The target was an EthD domain-containing protein from Flavobacteriaceae. Its binding site was a largely hydrophobic helical surface, bordered by strands and a polar loop.

Target sequence: MIKLTVLYPNNADVKFDKEYYTKQHSQLLSELLGDAIVASDVNFGLTGATPYIAAPYVVIANLTFASLDSFEKSFGANAAAILADLPNFTNAQPLVQISEVV

Starting 84-residue minibinder: SRREHAEEVRRQFRAIAAAYASKGLKAIKSPRLRRELREAKRRFIREFDRELEAAHRAGVPLVALLLRYVFAFMGVVAALKKAN

Here is the predicted structure of the unmutated complex.
């Protein structure tokens, strides 16, 4: 299994519309990638390592796919539509990681 | 096919680069900065096309390359908007 992890950095200038993300953006992902997504989760940052440290990421989103080929085909065919939606909920430049789930 | 997938990824990058450049040009008034944005878009497309072909031959994940270039171009657009 392959996991796409998207990390939205937390900083003084970040804006992130959690309601848009959980409703409109999640709907878009479901419509475009739904058959390919094995599992997903969205995490809103609470704290860093201690309660006095701000969470390093305002949002961490995970999408799990059955294989790298499944990820490449599904996301690759829909990348422009998905990425064009980002300005509707955030000004952040996300970080991404593609990982093997063991 | 792997070739068809590579061409799809190429089309997707061109589409999103065009969309971000269009939005940037609406926000940027300086003629010099607008010219810089257009030049940056052309450079990113040229470099992406080259790296895409190399990644395709090497069997490297093409969507990861797409994401890298999209986020880098987003950063360039944001910097030009801030300088405006």
């Amino acid at each position: 299994m392959i996991k796409l992890t998207v990390l939205y950095p937390n900083n003084a200038d970040v804006k992130f519309d959690k309601e848009y993300y959980t409703k409109q953006h999640s709907q878009l992902l479901s419509e475009l990638l739904g058959d390919a997504i094995v599992a997903s989760d969205v995490n809103f940052g609470l704290t860093g390592a201690t309660p006095y440290i701000a969470a390093p990421y305002v949002v961490i989103a995970n999408l799990t796919f059955a294989s790298l080929d499944s990820f490449e085909k599904s996301f690759g065919a829909n990348a422009a539509a998905i990425l064009a939606d980002l300005p509707n909920f955030t000004n952040a430049q996300p970080l991404v990681q593609i990982s093997e789930v063991v | 096919s792997r070739r068809e997938h590579a061409e799809e990824v190429r089309r997707q990058f061109r589409a999103i680069a065009a969309a971000y450049a269009s939005k940037g040009l609406k926000a940027i008034k300086s003629p010099r900065l607008r010219r810089e944005l257009r030049e940056a878009k052309r450079r990113f497309i040229r470099e992406f096309d080259r790296e895409l072909e190399a990644a395709h031959r090497a069997g490297v994940p093409l969507v990861a390359l797409l994401l890298r270039y999209v986020f880098a171009f987003m950063g360039v657009v944001a910097a030009l908007k801030k300088a405006n």

All structures and binding changes described here were predicted by computation, not observed in experiments.

At the start, the binder's third helix laid Val63, Leu67, Val70 and Phe71 across a patch that included target Phe75, Leu83 and Val96. Its first helix added hydrogen bonds from His5, Gln12 and Tyr20. Each step edited the parent sequence, meaning the best design up to that point.

With H5R, Q12E and A15E made together, binding was predicted to be far poorer. Binder His5 had hydrogen-bonded to target Glu72, and binder Gln12 to the backbone of target Ala77, Ala79 and Ala80. The variant could not be placed reliably. Glutamate cannot donate hydrogen bonds as glutamine does, which may have mattered, but no edit was isolated.

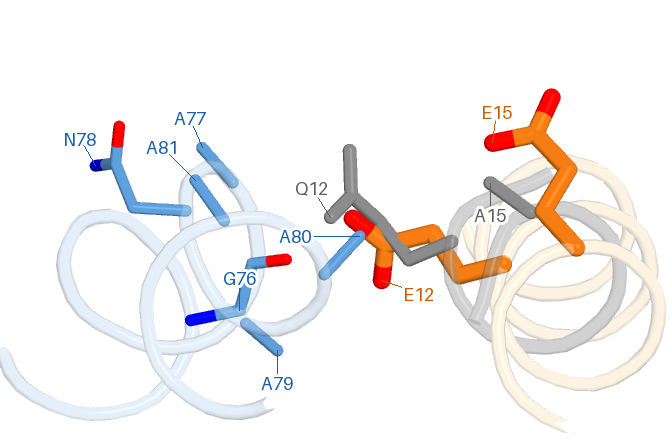
Q12E and A15E beside target Gly76 to Ala81, with old side chains gray, new ones orange and target residues blue. Throughout, dashed lines are the polar contacts of just the one model drawn; only those that persist from model to model count as bonds in the text.

All told, the Y20G and G75H variant was modelled to bind far more weakly, with no dependable binding arrangement. Binder Tyr20 had rested on target Pro87 and bonded to the backbone of Leu83, and glycine removed the side chain responsible. Binder Gly75 had only grazed target Gln93.

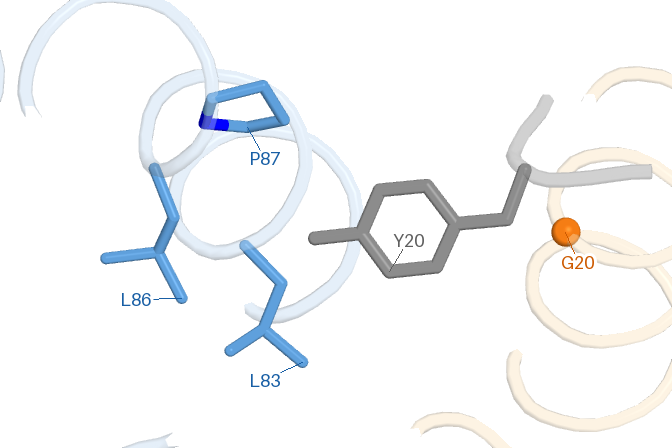
Y20G near target Leu83, Leu86 and Pro87.

Checked in silico, V63L looked like a major downgrade. Binder Val63 had nestled against target Phe71, Glu72 and Phe75, whereas the leucine variant found no convincing fit. Both residues are hydrophobic, so size and branching probably made the difference.

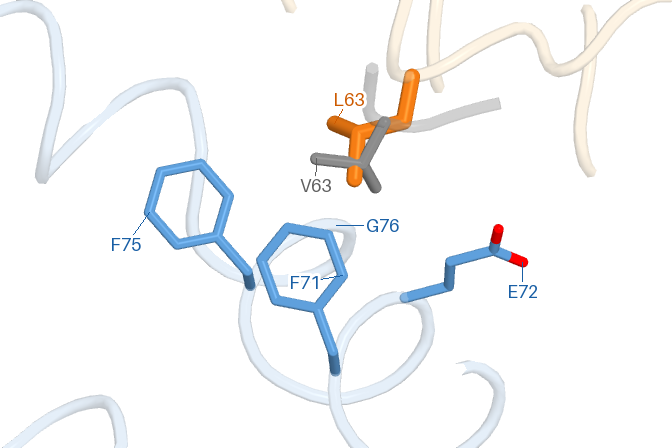
V63L against target Phe71, Glu72 and Phe75.

Predicted affinity following P61N, L62H and V63Q turned out much lower, and the complex was uncertain. Binder Pro61, just before the third helix, had contacted target Leu68 and Glu72, while the backbone of binder Leu62 bonded to that glutamate. Making this stretch polar plausibly spoiled its packing.

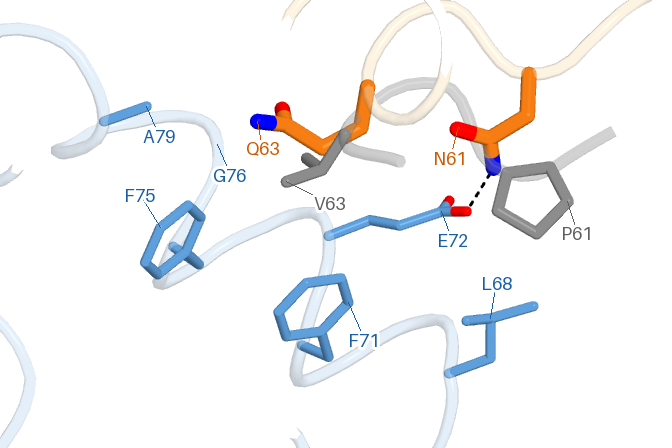
V63Q and P61N near target Leu68, Phe71, Glu72 and Phe75.

Honestly, the I16A, K23A and V63W mutant looked like a long step backward in the model, with no trustworthy placement. Binder Ile16 had covered target Ala80, Leu83 and Ala84, while binder Lys23 merely brushed target Pro87. Lost packing at binder position 16 and crowding at 63 could both have contributed.

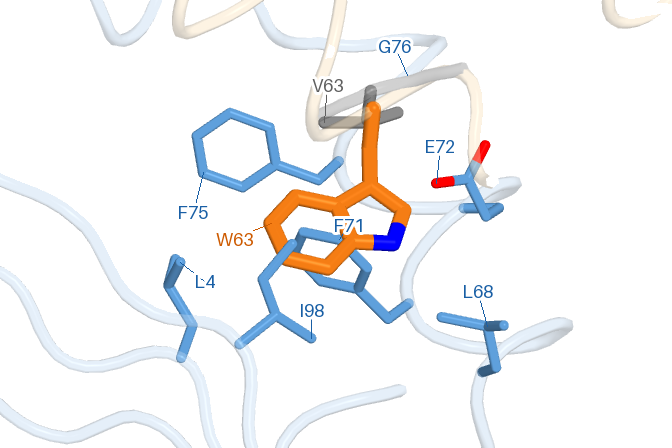
V63W laid onto the parent's pose, near target Phe71, Glu72, Phe75 and Ile98.

The binder bearing A64P was predicted to stick better than the parent sequence. Alanine had scarcely reached target Glu72 and Ile98, but proline packed against the strand residue Ile98. Proline is often tolerated at the beginning of a helix, so it probably added contact at little cost. The edit was carried forward.

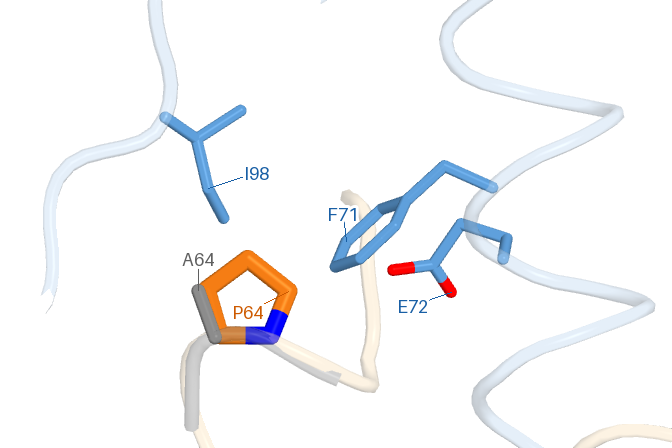
A64P beside target Phe71, Glu72 and Ile98.

When Q12R, I16M and G75N were made, expected binding was far poorer. No reliable complex emerged. Longer, more flexible side chains at binder positions 12 and 16 may have upset the backbone bonds and packing around target Ala80, although G75N could also have played a part.

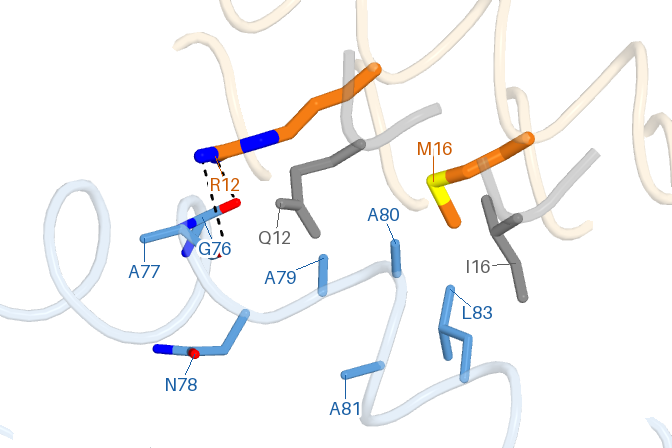
Q12R and I16M along target Gly76 to Ala81 and Leu83.

All told, the M74Y variant was computed to bind about as well as the parent sequence, and was not kept. Binder Met74 had made only glancing contacts. Tyrosine lay against target Leu86, Pro87, Asn91 and Ala92 and hydrogen-bonded to the backbone of Thr90. Meanwhile, binder Glu8 and Gln12 lost their packing on target Ala77, perhaps offsetting the gain.

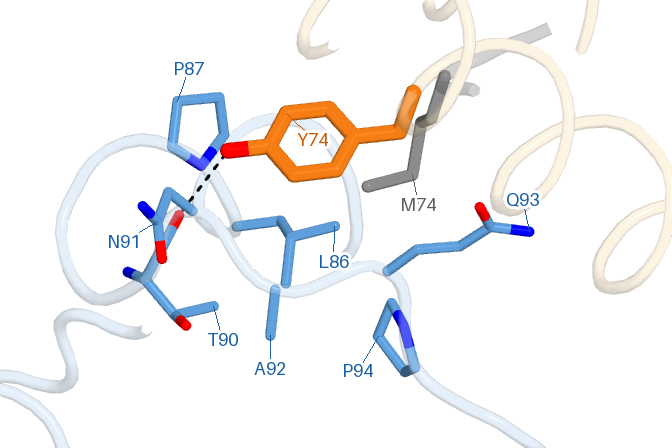
M74Y among target Leu86, Pro87 and Thr90 to Pro94.

Checked in silico, V63I looked like a downgrade. Isoleucine kept valine's contacts and added target Gly76, but binder Gln12 and Leu66 lost packing on target Ala77 and Ala79, respectively. Its valine-like branching may explain why it did less harm than leucine, though the extra carbon still seemed to displace neighbors.

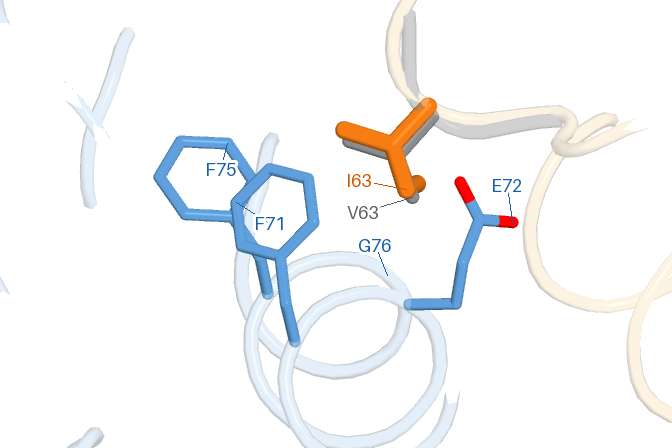
V63I against target Phe71, Glu72, Phe75 and Gly76.

Modelled affinity following E8N, V9L and P61R turned out much lower. Binder Arg61 gained a salt bridge to target Asp69, and binder Asn8 and Leu9 both engaged target Gly76. However, binder Gln12 shifted away from target Ala77, and binder Ile16 left target Ala84. These mixed changes did not explain so large a drop.

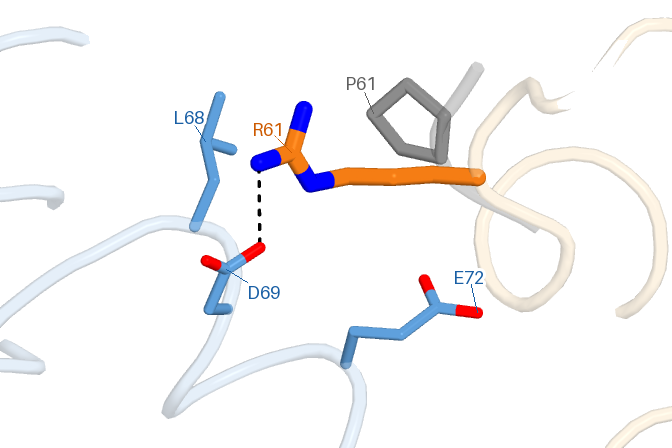
P61R near target Leu68, Asp69 and Glu72.

Honestly, the Y69R, A72D and A78Q mutant looked like an improvement in the model, and it became the parent sequence. Binder Gln78 bonded to the backbone of target Asn91, where alanine had made no lasting contact, and binder Tyr20 gained packing on target Leu83. Binder Asp72 only skimmed target Gln93, and binder Arg69 stayed off the interface. Polar side chains plausibly suited the target's loop, but the credit belonged to the set.

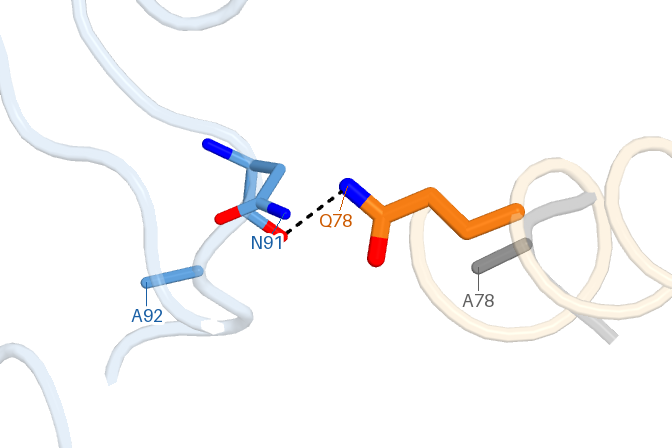
A78Q beside target Asn91 and Ala92.

The binder bearing L62F was expected to stick about as well as the parent sequence, which was retained. Either residue bonded to target Glu72 through its backbone, and the ring added no contact.

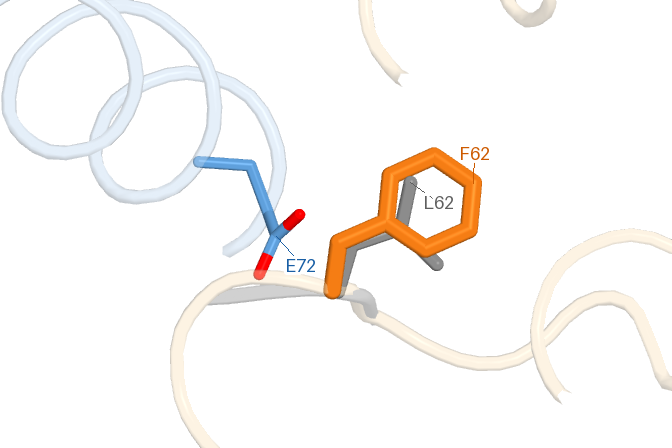
L62F beside target Glu72.

With V70A and M74Y made together, binding was predicted to be better, and both edits were kept. Binder Ala70 gave up most of valine's contact with target Leu83. Binder Tyr74 traded methionine's contact with target Gln93 for Leu86, Pro87, Asn91, Ala92 and the Thr90 backbone. Binder Ile16 and Tyr20 also reached target Ala79 and Leu86, respectively, though packing on target Ala77 and Ala84 was lost. Since M74Y alone had been neutral, alanine may have let the helix settle, but the parent sequence had also changed in between.

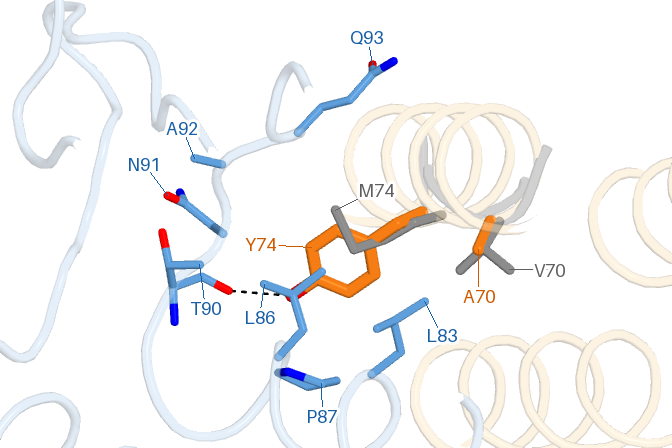
M74Y and V70A near target Leu83, Leu86, Pro87 and Thr90 to Gln93.

All told, the H5K, V63H and L67F variant was modelled to bind more weakly. Binder Lys5 lost histidine's hold on target Glu72, and binder His63 no longer packed against target Phe71 or Phe75. Binder Phe67 reached target Phe71 but left Val96, while binder Gln12 exchanged its backbone partners for target Gly76. Any of these losses could have contributed.

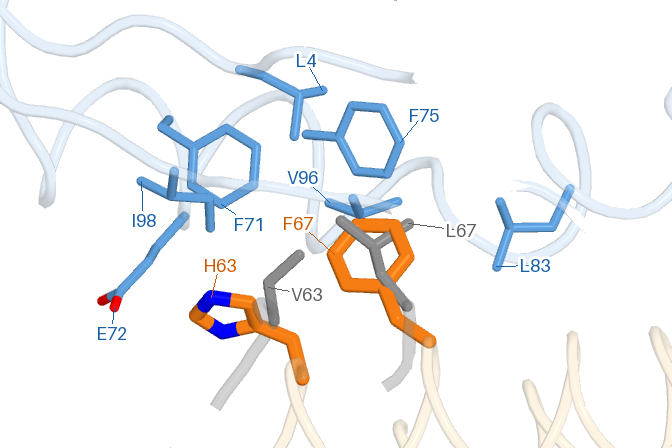
L67F and V63H among target Phe71, Glu72, Phe75, Leu83 and Val96.

Checked in silico, V63W, D72G and Y74M together looked like a severe downgrade. Binder Trp63 reached target Ile98 but left Phe75, and binder His5 lost target Glu72, suggesting crowding. Glycine removed a hydrogen bond that binder Asp72 had by then formed with target Gln93, and methionine lacked tyrosine's bond to the target's Thr90 backbone.

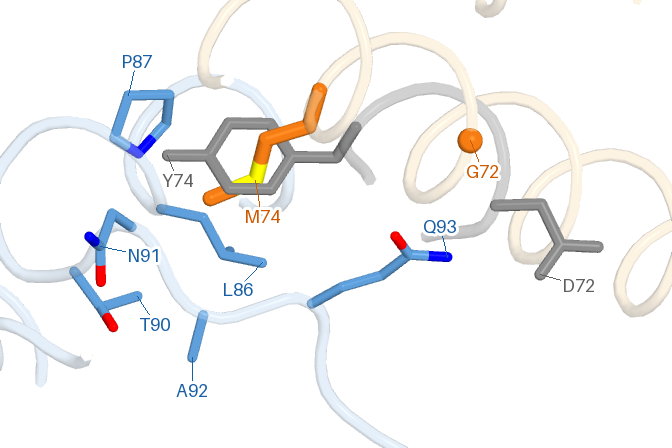
Y74M and D72G near target Leu86, Pro87 and Thr90 to Gln93.

Computed affinity following L62Y turned out essentially unchanged, so leucine stayed. The backbone bond to target Glu72 persisted, again suggesting that this side chain mattered little.

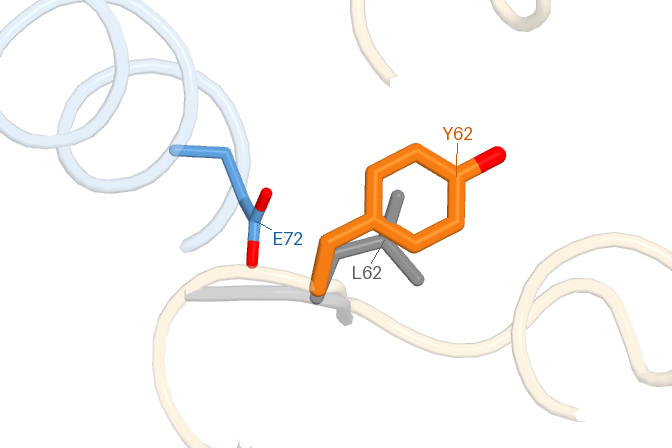
L62Y beside target Glu72.

The best design carried A64P, Y69R, V70A, A72D, M74Y and A78Q. It was predicted to bind far better than the start, with a confidently modelled interface.

Final sequence: SRREHAEEVRRQFRAIAAAYASKGLKAIKSPRLRRELREAKRRFIREFDRELEAAHRAGVPLVPLLLRRAFDFYGVVQALKKAN

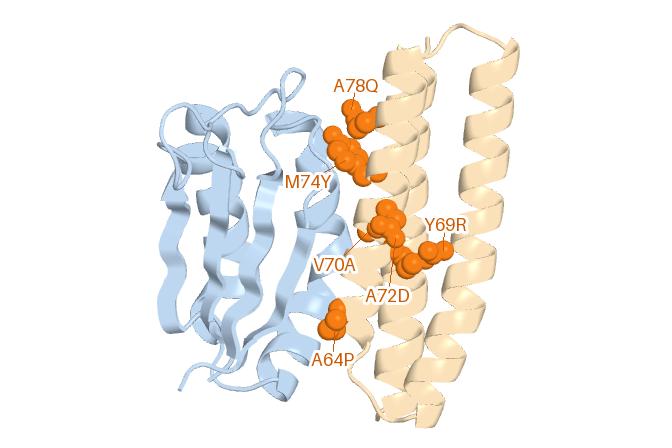
The whole final complex, with the target pale blue, the binder pale orange and side chains that differ from the start as orange spheres.

The predictions favored a closely fitted hydrophobic face on the binder's third helix: Val63 against target Phe71 and Phe75, Pro64 against target Ile98, and Leu67 and Phe71 over target Leu83 and Val96. Farther along, they favored binder Tyr74 paired with a small Ala70, and polar Asp72 and Gln78, introduced along with Arg69, facing the target's loop. Binder position 62 worked through its backbone and tolerated aromatic rings.

The best design also preserved binder His5, Gln12 and Tyr20 for hydrogen bonding, and Ile16 and Pro61 for packing. Every variant that replaced one of them fared worse, though always alongside other edits. The clearest thing to avoid was extra bulk at binder position 63, where even leucine or isoleucine alone lowered predicted binding.